# Side-chain changes in a minibinder against a Halobacteriales methyltransferase

An isoleucine on a β-strand, with an aspartate next to it, marked the site on the target, the methylated-DNA--protein-cysteine methyltransferase of Halobacteriales. The starting minibinder faced this surface with its second and fourth helices. All structures and binding effects here were computed, and none was measured experimentally.

Target sequence: MDAGIYALASTYLDRYVQLGVAGDRVIDVSFPKDPDEDARDDHPLFERLSAYFEGVEDDFADVAVGLTMPTNQRAVLEKVREVGYGEQVTVETLTRMTPGLDADEEADRQLARTALAENPVPLLVPDHCVRDAPSGAPPDVEQKLRSLEGL

Starting binder sequence: SIEALARAVRDEGNTLPQLERLVLDLIEALMGFSESQVDSYIEIAERLLERLEAAERRAGDRGPADQEAARNKAGVVRVLLRQLRRIQARIRNQ

Co-folded model of the target and the binder:
């Protein structure tokens, strides 16, 4: 897969879904009103994304992502990917699921919140499925993704 | 390194795989950069992108295949710039 910027228009989101791709991995997801100049429209994932916005269940768990962030925050986001389509967890439960963190420690729950806020690939790492928590996506996008999955 | 990216700005012989490898190496190291390093990398990457965009426009006069090749190089640098700017914002908001 060629490295670069790819974008798909989403009528459901009233935005583009923009992917940054390198090393055969998606390393960046954003939701601009206008895509980067010369963004490509031919990423293989776009067929699945179009179906997802039409209500077809997909958790994207098989999609290769790259997470440029501190190792302990990355571990949190790896556990977010285990949350299934239309399911949700609390920050406490997410912290408990994460190896090396203690859900009884406020600092570890805050680390999990920071990882969610700084998620570089929202949607594919479905931070919208974590209740009452920050997201890497704009608030309007997070709300629409939750609504799509019945959350 | 910053020297490797500066060299890429000066050299027109970089292949797409060479540029992709450089960008991937920088992305892997990005979390260790200081604010001044991030700022310097952004400046150099922006100059590289300008050069590649100019090359992309010139390649369009020679046909779709040449234009696509030049566009793909520019796309790789755009990915790097997006990551650099994300980290820059993170540092400045800390």
């Amino acid at each position: 897969m060629d490295a670069g910027i790819y974008a798909l228009a989403s009528t459901y989101l009233d935005r583009y879904v923009q992917l940054g791709v390198a090393g055969d991995r998606v390393i960046d997801v954003s939701f601009p009103k206008d895509p980067d100049e010369d963004a490509r429209d031919d990423h293989p994932l776009f067929e699945r994304l179009s179906a997802y916005f039409e209500g077809v269940e997909d958790d994207f768990a098989d999609v290769a992502v790259g997470l440029t962030m501190p190792t302990n925050q990355r571990a949190v986001l790896e556990k977010v990917r285990e949350v299934g389509y239309g399911e949700q967890v609390t920050v406490e439960t997410l912290t408990r699921m994460t190896p090396g963190l203690d859900a009884d420690e406020e600092a570890d729950r805050q680390l999990a919140r920071t990882a969610l806020a700084e998620n570089p690939v929202p949607l594919l790492v479905p931070d919208h499925c974590v209740r009452d928590a920050p997201s890497g996506a704009p608030p309007d996008v997070e709300q629409k993704l939750r609504s799509l999955e019945g959350l | 390194s910053i020297e490797a990216l500066a060299r890429a700005v000066r050299d027109e012989g970089n292949t797409l795989p060479q540029l992709e490898r450089l960008v991937l190496d920088l992305i892997e190291a990005l979390m260790g950069f200081s604010e001044s390093q991030v700022d310097s990398y952004i400046e150099i990457a922006e100059r590289l992108l300008e050069r590649l965009e100019a090359a992309e426009r010139r390649a369009g006069d020679r046909g779709p295949a040449d234009q696509e090749a030049a566009r793909n190089k520019a796309g790789v640098v755009r990915v790097l710039l997006r990551q650099l700017r994300r980290i820059q914002a993170r540092i400045r908001n800390q």

Each variant was made from the running best, initially the starting design, and its changes were carried forward only if predicted binding improved.

## Asp25Glu/Ile87Arg

Asp25Glu/Ile87Arg was a predicted regression from the starting design. Neither position held a steady target contact before or after. Elsewhere, binder Arg90 gained a hydrogen bond to the backbone of target Ala117, but packing against target Gly23, Ile27 and Thr68 was lost, suggesting an indirect cost.

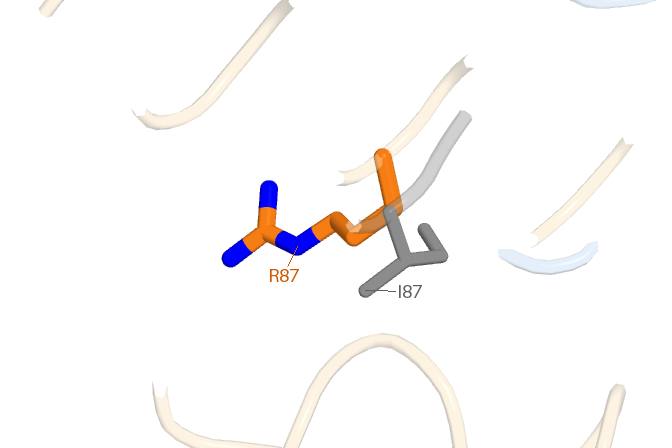
Ile87Arg, with the old side chain gray and the new one orange; target residues, otherwise blue, were too distant to be drawn. Here and below, any dashes link polar atoms that lie close in one sampled model; the description keeps to bonds found in a majority of the models.

## Val79Ile

The Val79Ile variant was predicted to bind less tightly than the running best. On helix 4, the valine had rested against target Gly4, Ile5, Gly20 and Ile27. Isoleucine lost Gly4, and binder Gln83 traded its packing against target Ile27 for a hydrogen bond to Asp28. The extra carbon may have shifted the helix on this shallow patch.

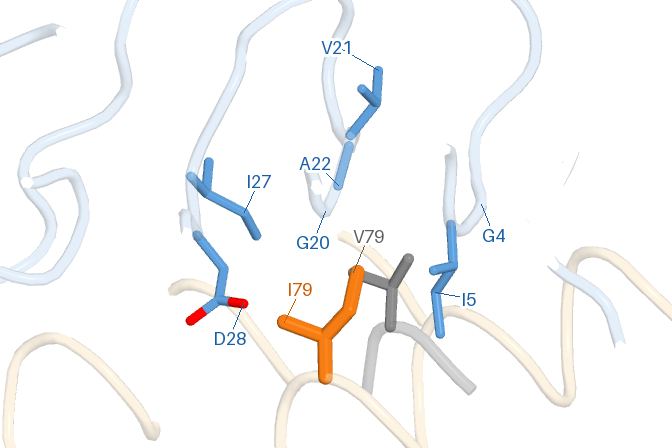
Val79Ile among target Gly4, Ile5, Gly20 and Ile27.

## Gln83Arg

With Gln83Arg, computed binding strength grew, and this variant became the running best. The helix 4 glutamine had simply leaned on target Ile27. Arginine hydrogen-bonded to that residue's backbone and formed a salt bridge with target Asp28, so its reach and positive charge probably suited this acidic spot. A salt bridge also appeared between binder Glu28 and target Arg74.

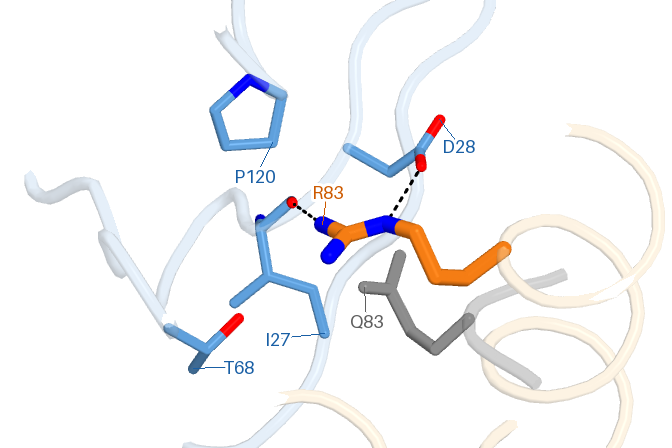
Gln83Arg with target Ile27, Asp28, Thr68 and Pro120.

## Arg86Leu

Arg86Leu left the design a weaker binder in the prediction. In the running best, this helix 4 arginine paired with target Asp28, lay against Pro120 and hydrogen-bonded to the backbones of Val29, Asn119, Pro120 and Gly136. Leucine, which has neither charge nor side-chain donors, made no lasting contact, and losing that network was the likely cause.

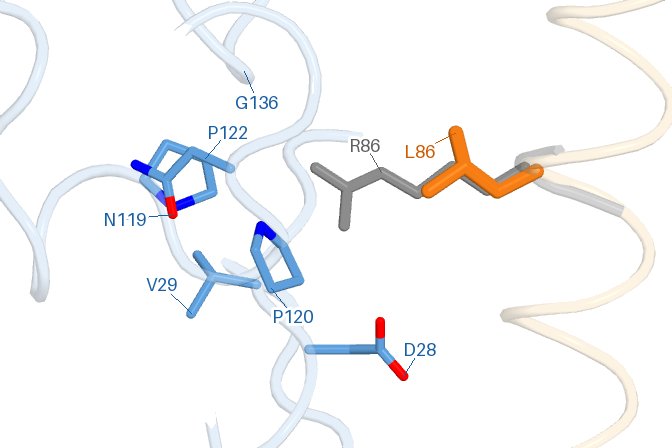
Arg86Leu with target Asp28, Val29, Asn119, Pro120 and Gly136.

## Glu20Ala/Val79Trp

The Glu20Ala/Val79Trp variant was modelled as a far weaker binder than the running best. It could not be placed reliably on the target, so its contacts were unknown. Alanine could not keep the hydrogen bond from Glu20, on helix 2, to the backbone of target Gly23, and tryptophan was probably too bulky for the patch around target Gly4 and Gly20. Either change could have been responsible.

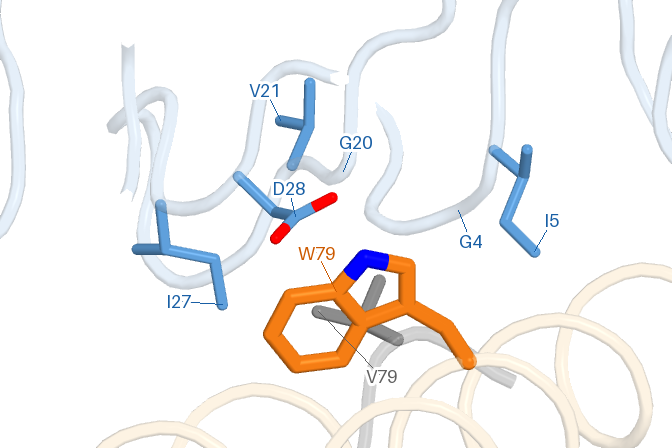
Val79Trp with target Gly4, Ile5, Gly20 and Ile27.

## Asn72Asp/Arg83Leu

Asn72Asp/Arg83Leu was a large predicted step back from the running best. Leu83 touched target Ile27 but gave up the backbone hydrogen bond and the salt bridge to target Asp28. Earlier on helix 4, Asp72 paired with target Arg40 but put a negative charge beside target Asp2, which the neutral asparagine had contacted. Lost polar bonds and new repulsion may both have contributed.

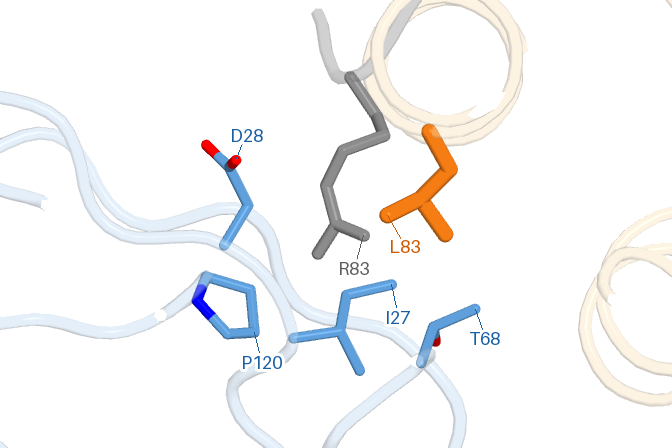
Arg83Leu with target Ile27, Asp28, Thr68 and Pro120.

## Met31Trp/Asn72Tyr

The Met31Trp/Asn72Tyr variant was expected to hold the target less tightly than the running best. On helix 2, tryptophan kept the methionine's contacts with target Pro70 and Glu118 and added Met69. Binder position 72 moved from target Asp2 to Ala3. These contacts did not explain the decline.

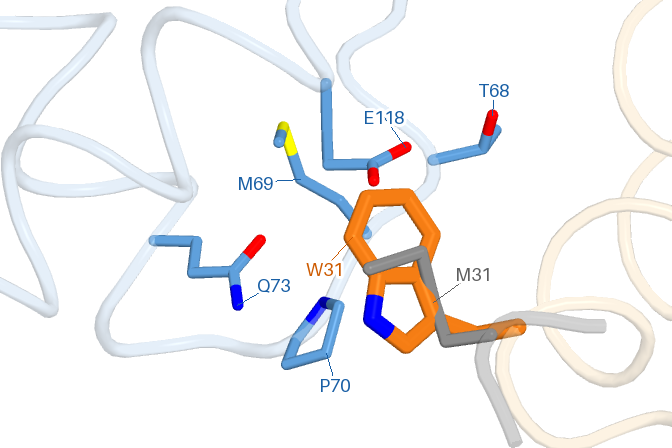
Met31Trp with target Met69, Pro70, Gln73 and Glu118.

## Arg82Gln/Arg90His

For Arg82Gln/Arg90His, both on helix 4, predicted binding strength stayed about level. Gln82 remained against target Ile5 and replaced a salt bridge to target Asp36 with a hydrogen bond to Gln18. His90 lost the arginine's contact with target Glu118. Neither arginine appeared essential, although opposing effects could have cancelled.

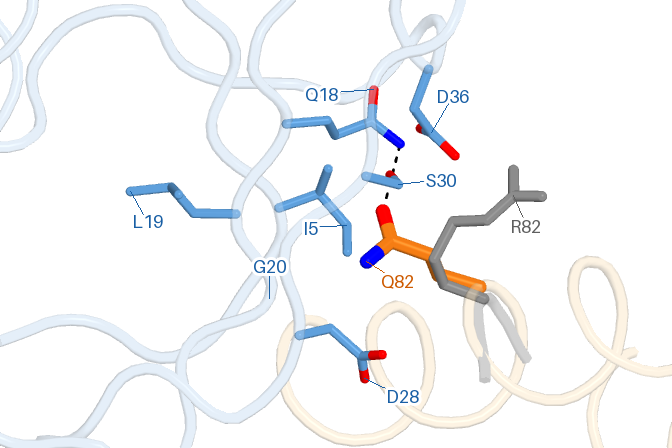
Arg82Gln with target Ile5, Gln18 and Asp36.

## Glu20Gln/Arg82Gln

Glu20Gln/Arg82Gln left the design about as good a binder in the model, so the Gln83Arg variant remained the running best. Gln20 preserved the hydrogen bond to the backbone of target Gly23, and Gln82 again exchanged target Asp36 for Gln18. Hydrogen bonding seemed to matter more than charge at these positions.

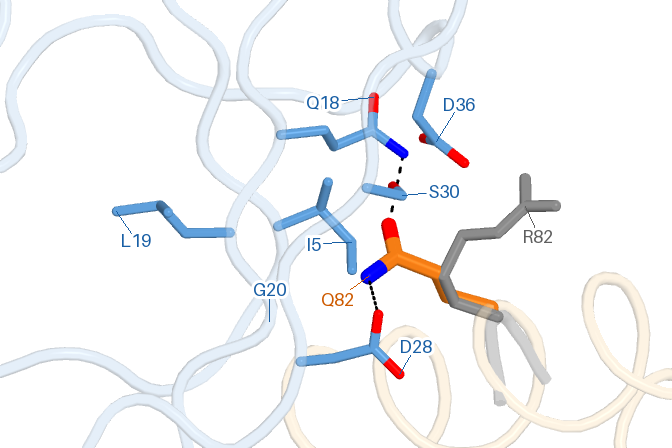
Arg82Gln beside target Ile5, Gln18, Ser30 and Asp36.

## Glu20Asp/Arg83Lys

The Glu20Asp/Arg83Lys variant was a much weaker predicted binder than the running best. The shorter Asp20 only grazed target Ala22 and Gly23, losing the hydrogen bond. Lys83 kept the salt bridge to target Asp28 but not the bond to the backbone of target Ile27. Both changes conserved charge, which pointed to reach and hydrogen-bond geometry, though their effects could not be separated.

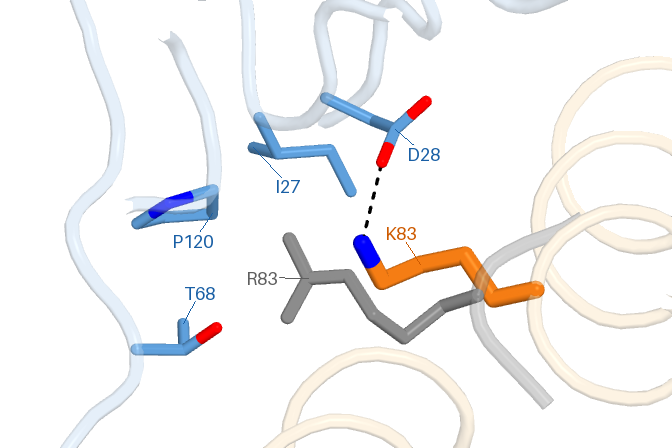
Arg83Lys with target Ile27, Asp28, Thr68 and Pro120.

## Leu24Phe/Arg82Asn

Leu24Phe/Arg82Asn was a predicted improvement, and both changes joined Gln83Arg in the running best. On helix 2, leucine had touched target Ile27, whereas phenylalanine also covered Ala22 and Thr68. Asn82 stayed against target Ile5 and replaced its predecessor's salt bridge with hydrogen bonds to target Gln18 and Asp36. Broader nonpolar contact, the compact amide or both may have outweighed losses elsewhere, including the salt bridge to target Arg74.

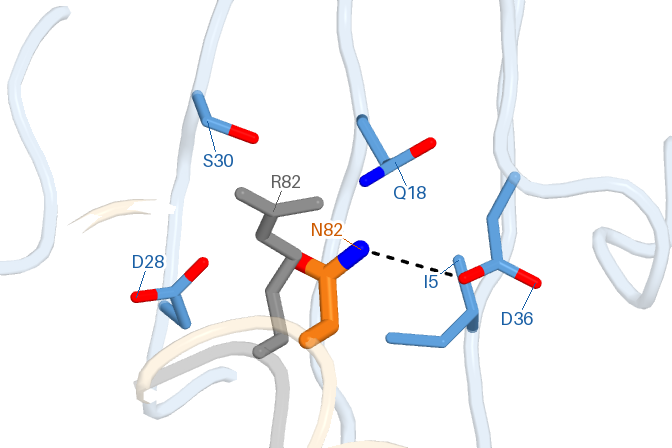
Arg82Asn with target Ile5, Gln18 and Asp36.

## Phe24Tyr/Asn72Phe

The Phe24Tyr/Asn72Phe variant was computed to bind far less tightly than the running best. Tyr24 kept target Ile27 and hydrogen-bonded to Arg25, but left Ala22 and Thr68. Phe72 lay against target Ala3, to whose backbone the asparagine had hydrogen-bonded. The hydroxyl may have drawn the ring at 24 out of place, or position 72 may have needed its amide.

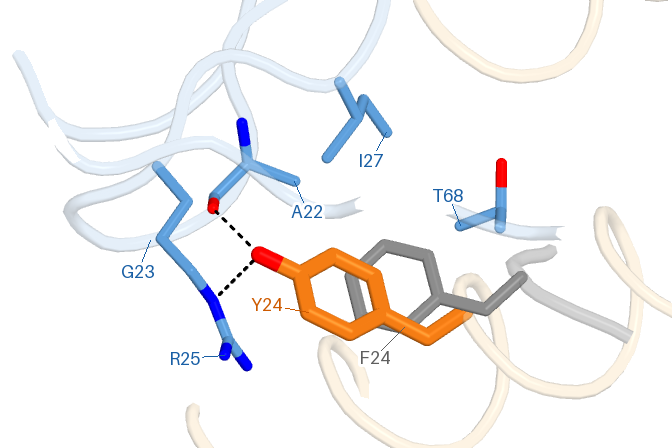
Phe24Tyr with target Ala22, Arg25, Ile27 and Thr68.

## Ile27Leu/Val79Ile

With Ile27Leu/Val79Ile, modelled binding strengthened, and both changes were carried forward. On helix 2, the binder's Ile27 had only brushed the target, while leucine settled against target Thr68. Ile79 retained target Gly4, Ile5, Gly20 and Ile27 and added Val21, and binder Glu28 regained its salt bridge with target Arg74.

Val79Ile alone had lowered predicted binding in the starting design. Its fit may therefore have depended on Leu27 or the intervening changes, or Leu27 may have supplied the gain.

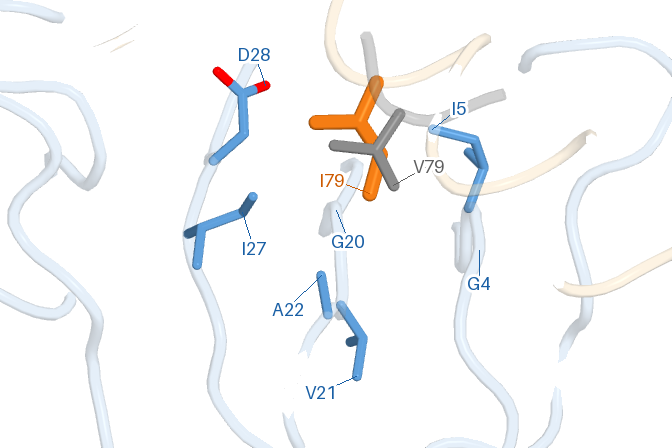
Val79Ile with target Gly4, Ile5, Gly20, Val21 and Ile27.

## Glu28Arg

Glu28Arg left the design about equal to the running best in predicted binding. This helix 2 position still lay along target Thr68 and Met69, but its salt bridge with target Arg74 became a meeting of like charges. The bridge was perhaps worth little, or an accompanying shift of binder Phe24 toward target Gly66 and Thr68 compensated.

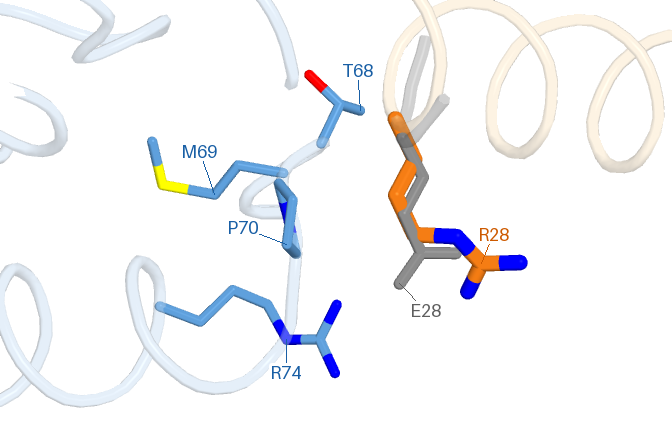
Glu28Arg with target Thr68, Met69, Pro70 and Arg74.

## Glu43Arg

The Glu43Arg variant was essentially no different from the running best in computed binding. Neither side chain at this helix 3 position engaged the target steadily, which probably explained why reversing the charge was tolerated.

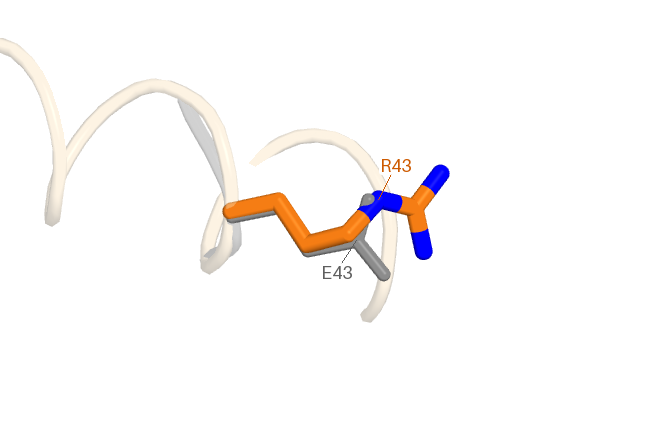
Glu43Arg, with no target residue near enough to be drawn.

## Glu28Arg/Ile44Thr

Glu28Arg/Ile44Thr brought no appreciable predicted change from the running best. Arg28 again kept target Thr68 and Met69 while losing the salt bridge to Arg74. Position 44, on helix 3, had no stable target contact with either residue. The result supported the view that charge at binder position 28 mattered little.

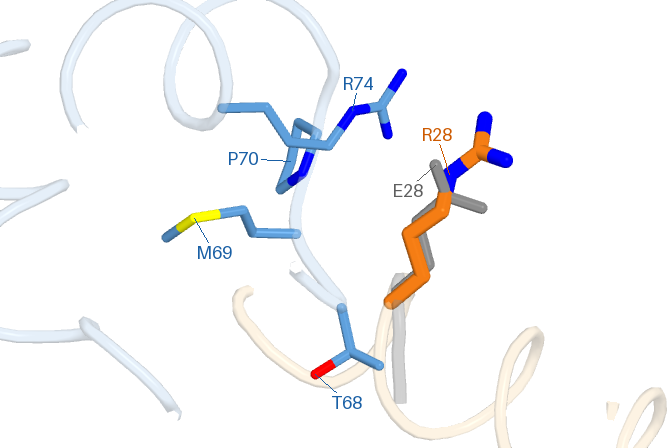
Glu28Arg beside target Thr68, Met69, Pro70 and Arg74.

## Leu24Phe/Ile27Leu/Val79Ile/Arg82Asn/Gln83Arg

The best design overall carried Leu24Phe/Ile27Leu/Val79Ile/Arg82Asn/Gln83Arg. Its predicted binding was far better than that of the start, and its interface was modelled with confidence.

Final binder sequence: SIEALARAVRDEGNTLPQLERLVFDLLEALMGFSESQVDSYIEIAERLLERLEAAERRAGDRGPADQEAARNKAGVVRILLNRLRRIQARIRNQ

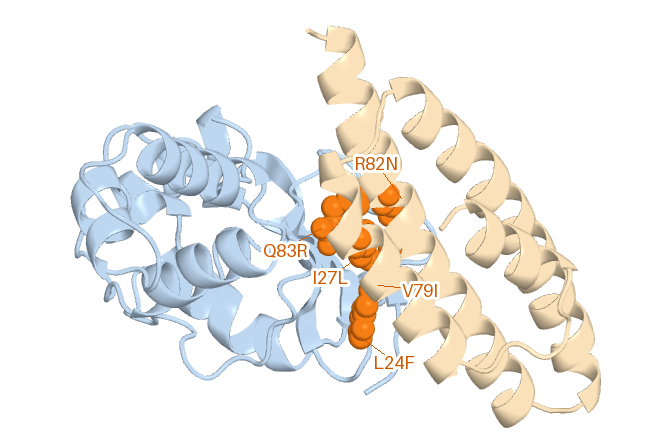
The whole final complex, with the target pale blue, the binder pale orange and side chains that differ from the start as orange spheres.

## What the predictions favored

On binder helix 4, the predictions favored arginines at 83 and 86, both paired with target Asp28 and each supported by a single-change variant. They also favored a branched aliphatic residue at 79 over target Gly4 and Gly20, with valine or isoleucine preferred according to context. Asparagine suited binder positions 72 and 82, near target Asp2 and Asp36 respectively.

On helix 2, the favored set was glutamate or glutamine at 20 to reach the backbone of target Gly23, phenylalanine at 24 against target Ala22 and Ile27, leucine at 27 against target Thr68, and methionine at 31 near target Pro70. These preferences came from paired changes and were less certain. Charge reversal at binder positions 28 and 43 was tolerated.

The predictions argued most directly against leucine at 86. With the same caution about paired changes, they also disfavored leucine or lysine at 83, short side chains at 20, tyrosine at 24, tryptophan at 31 or 79, and aspartate or aromatic residues at 72.